Biochemist: The target is beta-hydroxyacyl-ACP dehydratase from Pseudomonadota: MLDYHQIVRLVPYRSPWLLLDRVVRWDNKTIVVQKSISGADPMMAAHLADGPSIMPGVLYIEFVGQATMLLGVLSSGGKKGNEGVGVLARCKGEFLSPAFIGETITAEVTISDVIAGKTIYEGVVHAGDRLICRVSGIGALINTPVASNAL

The starting minibinder is: GPTPPEKFDALVDAAERGEVTLEQVFEANAQAAEYLMSVFQGPAADDPEAVEEALRLLRRFARLNTVRPRRD

Here is the predicted structure of the unmutated complex.
Amino acid sequence: MLDYHQIVRLVPYRSPWLLLDRVVRWDNKTIVVQKSISGADPMMAAHLADGPSIMPGVLYIEFVGQATMLLGVLSSGGKKGNEGVGVLARCKGEFLSPAFIGETITAEVTISDVIAGKTIYEGVVHAGDRLICRVSGIGALINTPVASNAL
Amino acid sequence: GPTPPEKFDALVDAAERGEVTLEQVFEANAQAAEYLMSVFQGPAADDPEAVEEALRLLRRFARLNTVRPRRD
């Protein structure tokens, strides 16, 4: 299990773009992460005039992508050289339900293969027992200097 | 590239009119995620105008997630 403070040291993402609040568990192929959705977060779709405030679908995809990146870092022993991000291939999936401000979402992400520098991944996002989103794709982890996000 | 915000606005407009498939909506969200990452994780993150435009786009995409196209 990793808390937010430990995650910040391992990934290049920073607030408000860092979507990972905690790691519940991980192994060589699978990571389970969580995010608590706050109304104070500027990234949330606050104040839809005629509806409840939700986490945008764009961010479920990014949540899965960040989890995939973090698993890559953890599986390589926490080396900063594996902190690169980059999606060079298309992803697919579906949105089944929005997640609302006040809920906690959980992503379970599996890396099924790494072929020629490309990562094949699948992720499923839930709020409790409600299925929010499925994402799958092929991504490339490009080593990005941490300083690219410093300023 | 000044076109990414205009491109995404056009995609959302088409989706709101029911002119795109669910797969195309998902792909638009994925492309938007990549663009927004480039804003928030790159030098544009220090530009308040770029950040506000990125947040505006994010809010537009959120409206798509609350309006489910129905195709019986």

Structural biologist: All structures and binding changes here are computational predictions, not observations.

Biochemist: What does F26T do, in the binder's second helix?

Structural biologist: It is predicted to be very harmful. The binder's F26 lies against the target's I61, V135 and the strand from C91 to F95. With threonine, no reliable bound arrangement emerges, perhaps because so small a side chain leaves that broad patch uncovered.

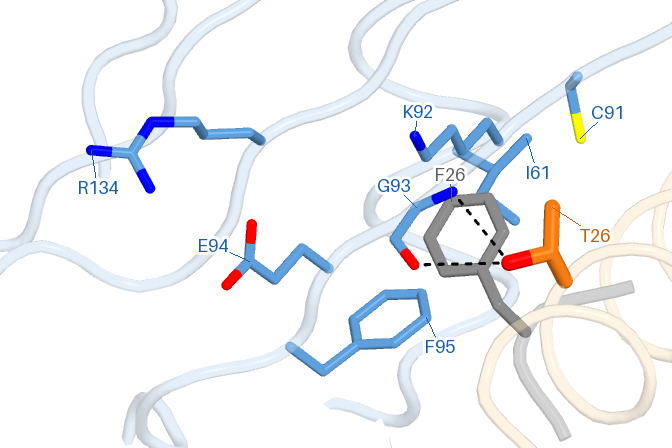
F26T near the target's I61 and C91 to F95, with the old side chain gray, the new one orange and target residues blue. Dashes in these pictures mark polar contacts in a single prediction; the text follows the consensus of the predictions, so the two can differ.

Biochemist: And F61Y, in the third helix?

Structural biologist: It underperforms badly in silico. The binder's F61 touches the target's V58, whereas the tyrosine version cannot be placed with confidence. The added hydroxyl may be unwelcome in nonpolar surroundings.

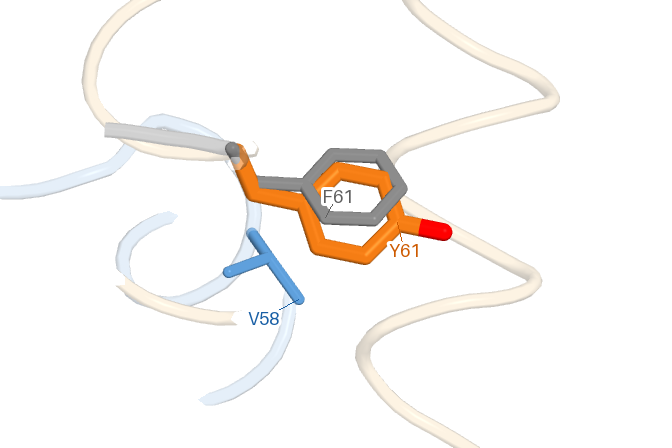
F61Y beside the target's V58.

Biochemist: What about F26M?

Structural biologist: The modelled interface deteriorates sharply, leaving no trustworthy complex. Methionine is hydrophobic but flexible. Together with threonine, it suggests that the target's strand favors a broad, rigid ring.

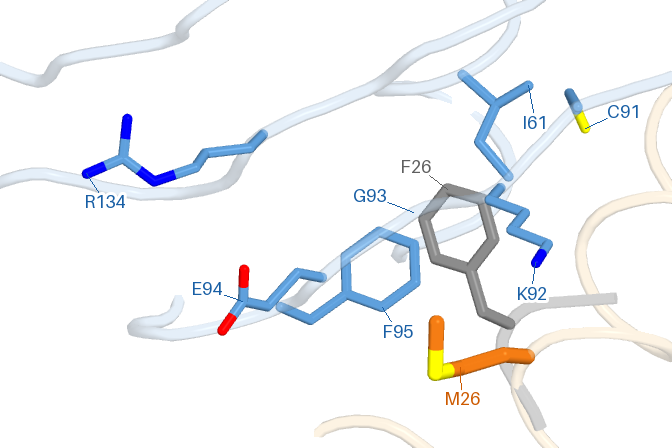
F26M with the target's I61 and C91 to F95.

Biochemist: How does L58V+A62M fare, in the third helix?

Structural biologist: It is expected to hurt greatly. The binder's L58 nestles among the target's M43, P56, V58 and L59, while its A62 meets the target's A45 and P56. The variant has no dependable placement. Valine might fall short or methionine might crowd the site; this round cannot separate them.

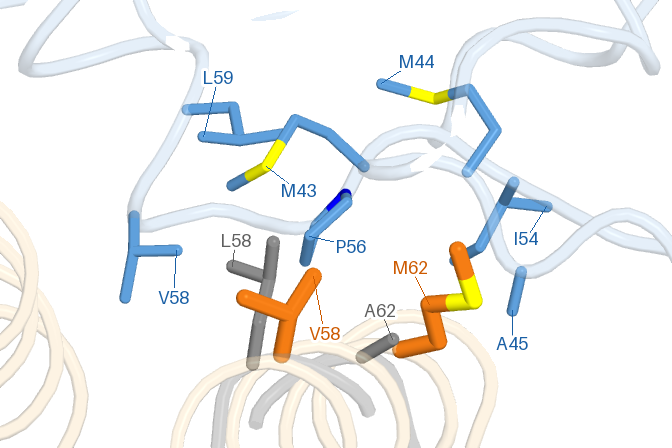
L58V+A62M near the target's M43, A45, P56, V58 and L59.

Biochemist: And L36A+M37L, in the second helix?

Structural biologist: The pair is predicted to diminish binding severely. Both original side chains rest on the target's W17, and without them the binder's position becomes uncertain. Less cover for that tryptophan is a plausible cause, though neither change can be singled out.

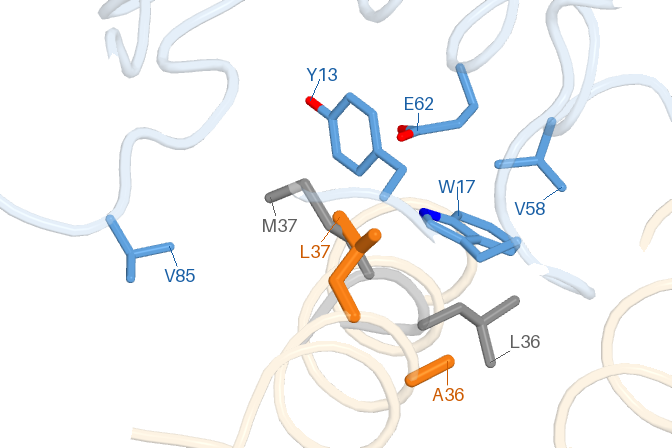
L36A+M37L around the target's W17.

Biochemist: What happens with E34Q+L55F?

Structural biologist: It outperforms the starting design in silico and becomes the baseline. In the second helix, the binder's E34 only grazes the target's V87, but Q34 contacts the target's L88 and hydrogen-bonds to its backbone. In the third, F55 keeps leucine's contact with the target's M43 and also reaches its A46. The binder's A30 gains contact with the target's C91 too. Either the neutral amide or the larger ring could be responsible.

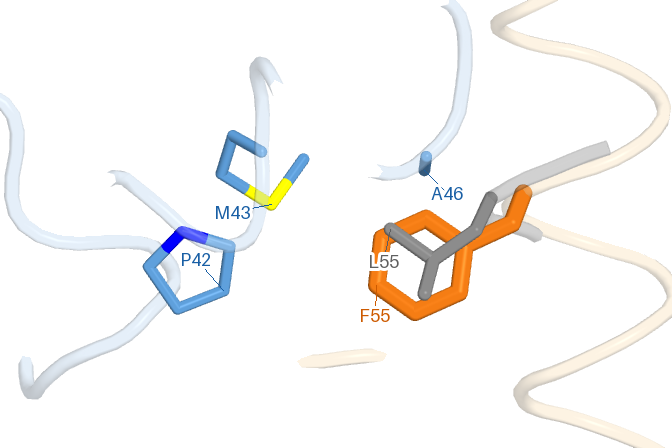
L55F with the target's P42, M43 and A46.

Biochemist: Building on that, what about N29T, in the second helix?

Structural biologist: It is predicted to be harmful. The binder's N29 hydrogen-bonds to the backbone of the target's V58 and touches both that residue and F95. Threonine keeps the packing and adds the target's I61, but loses the bond, which seems to matter more. The binder's F40 also leaves the target's P16.

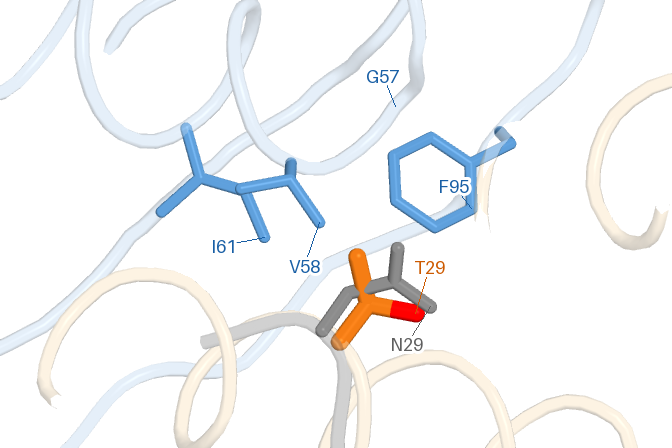
N29T beside the target's V58, I61 and F95.

Biochemist: How about F40S+N65Y?

Structural biologist: The modelled interface deteriorates drastically, with no convincing bound arrangement. The binder's F40, in the second helix, covers the target's P16, W17 and M43, which serine could hardly do. Its N65, in the third, only skims the target around G57 in this baseline, and tyrosine may be too bulky there. Either change could be the cause.

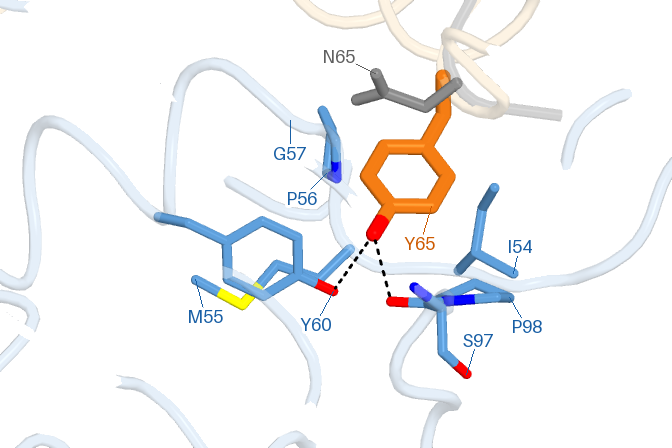
N65Y near the target's I54, P56 and G57.

Biochemist: What does M37R do?

Structural biologist: It is predicted to boost binding, and joins the baseline. Like methionine, arginine lies against the target's W17, but it adds a salt bridge to the target's E62 and a hydrogen bond to the backbone of its G86. A long nonpolar stem with a positive tip appears to suit this mixed site, even though the binder's Q34 loses its packing against the target's L88.

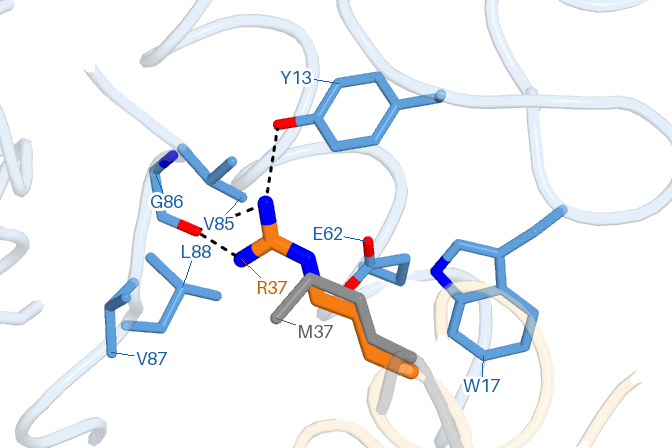
M37R with the target's W17, E62 and G86.

Biochemist: And V20M+E49A+N65D?

Structural biologist: The modelled interface improves, so all three are carried forward. The binder's position 20, in a loop, and 49, in the third helix, make no lasting target contact before or after. Its D65 hydrogen-bonds to the backbone of the target's G57, as N65 does in the preceding baseline, while its Q41 loses a bond to the backbone of the target's P12. These contacts do not explain the gain.

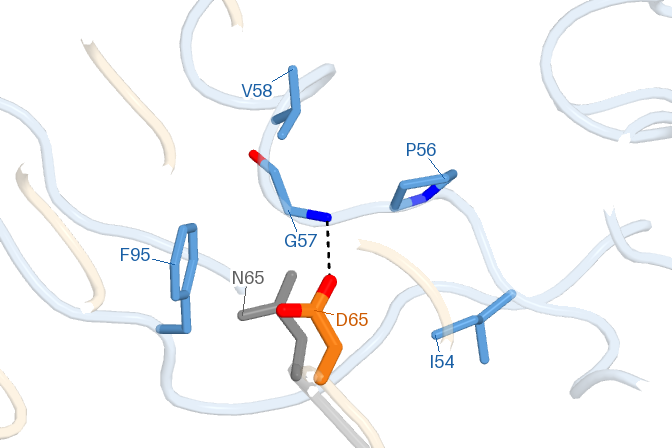
N65D near the target's P56, G57 and V58.

Biochemist: What comes of E16V+N29A+A32G?

Structural biologist: It underperforms the baseline in silico. The binder's position 16, in the first helix, stays clear of the target. Its A29 retains the target's F95 but loses the bond to V58, and its G32 gives up alanine's faint touch on that valine. The binder's A33 gains contacts, while its F55, L58 and R59 lose some. The missing bond is a suspect, but glycine could also loosen the second helix.

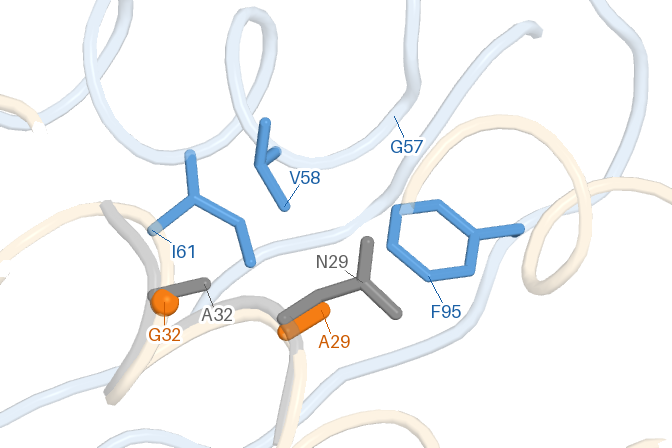
N29A+A32G near the target's V58, I61 and F95.

Biochemist: How does L22K+L57I compare?

Structural biologist: It is predicted to be harmless but no better, so the baseline stays. These binder positions, in the second and third helices, have no stable target contact either way, which may explain the tolerance. Elsewhere, the binder's A32 gains contact with the target's V58, and its R37 loses packing against the target's E62.

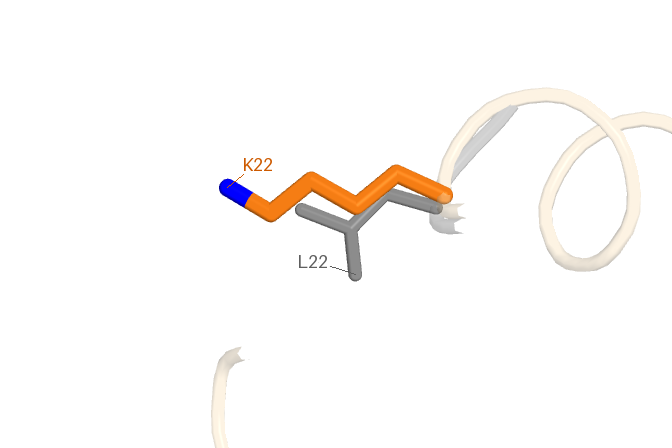
L22K, with no target residue close enough to be drawn.

Biochemist: And A30I, in the second helix?

Structural biologist: That is expected to hurt. The binder's A30 touches the target's I61, and isoleucine reaches its C91 as well. However, the binder's F26 loses the target's C91 and V135, and its R37 loses packing against the target's E62. The extra bulk probably displaces a more valuable neighbor.

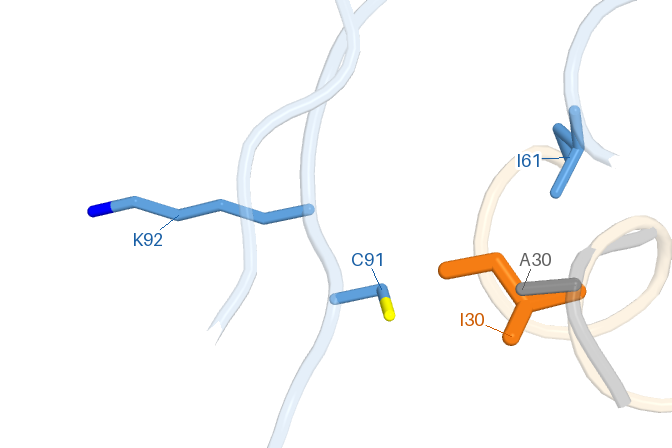
A30I with the target's I61, C91 and K92.

Biochemist: What about Q24E+Q41S+A44L?

Structural biologist: The modelled interface is about as good as before, and the baseline is kept. The binder's position 24, in the second helix, and 44, in a loop, remain out of steady contact. Its Q41 leans on the target's Y13 and W17, whereas serine just brushes them and V85, so that packing looks dispensable.

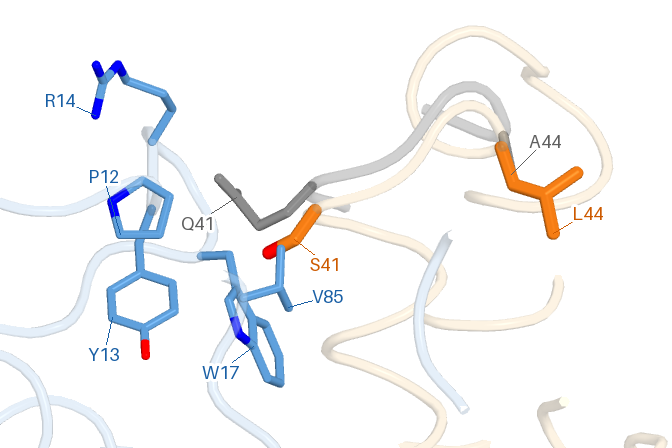
Q41S+A44L near the target's Y13, W17 and V85.

Biochemist: And L22K+A44L together?

Structural biologist: They are expected neither to help nor to hurt, and are not adopted. Neither position holds the target before or after. The binder's F55 loses the target's A46, and its R59 loses both a hydrogen bond to that alanine's backbone and contact with the target's H47. Those interactions apparently contribute little.

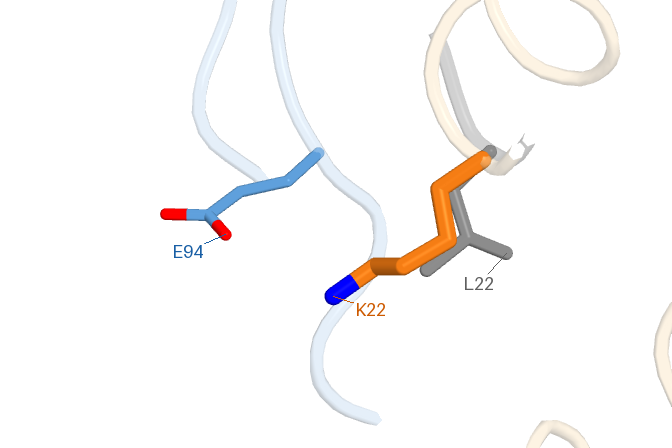
L22K with the target's E94.

Biochemist: What does N29L+Q41S do?

Structural biologist: It is predicted to diminish binding. The binder's L29 touches the target's F95 but cannot make asparagine's bond to V58, and its S41 again only skims the target's Y13 and W17. The binder's R37 picks up that tyrosine, while its F55, L58 and R59 shed contacts. Since Q41S appears in an earlier neutral round, leucine is the likelier cause.

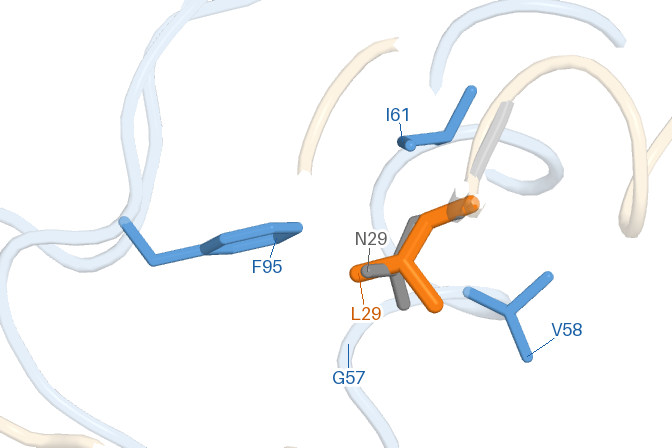
N29L beside the target's V58, I61 and F95.

Biochemist: And N29I+Q41R?

Structural biologist: This pair underperforms heavily in silico. The binder's I29 contacts the target's V58, I61 and F95, without the hydrogen bond. Its R41 keeps the target's Y13 but trades W17 for P12, and contact with the target's I61 shifts from the binder's A30 to its A33. The lost bond fits the other changes at position 29, though arginine may add to the damage.

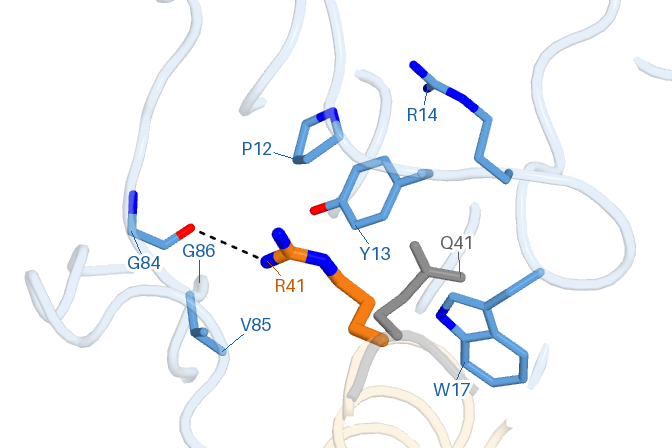
Q41R near the target's P12, Y13 and W17.

Biochemist: Which design comes out best overall?

Structural biologist: The baseline carrying V20M+E34Q+M37R+E49A+L55F+N65D. It far outperforms the start in silico, with a confidently predicted interface. Its sequence is: GPTPPEKFDALVDAAERGEMTLEQVFEANAQAAQYLRSVFQGPAADDPAAVEEAFRLLRRFARLDTVRPRRD

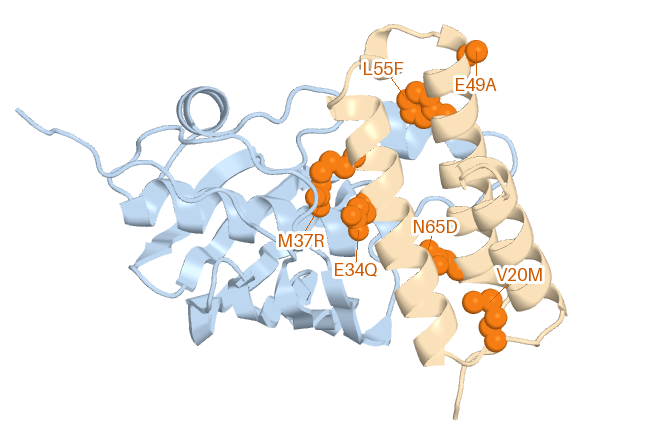
The whole final complex, with the target pale blue, the binder pale orange and side chains that differ from the start as orange spheres.

Biochemist: So what does this target want from a binder?

Structural biologist: The predictions favor a hydrophobic face on the second and third helices, with well-placed polar groups. On the binder, keep phenylalanine at 26 for the target's strand around G93, and at 61 for its V58. Use asparagine at 29 to bond to that valine's backbone, a small residue at 30, and arginine at 37 to span the target's W17 and E62.

With less certainty, since they change only in combinations, the predictions support the binder's L36 and F40 over the target's W17, its F55 and L58 against the target's M43, a small A62, Q34, and aspartate or asparagine at 65. Binder positions 22, 24, 44 and 57 look tolerant, and 41 accepts serine.

Avoid shrinking the hydrophobic anchors, adding a hydroxyl at 61, crowding position 30, or trading the hydrogen bond at 29 for extra packing.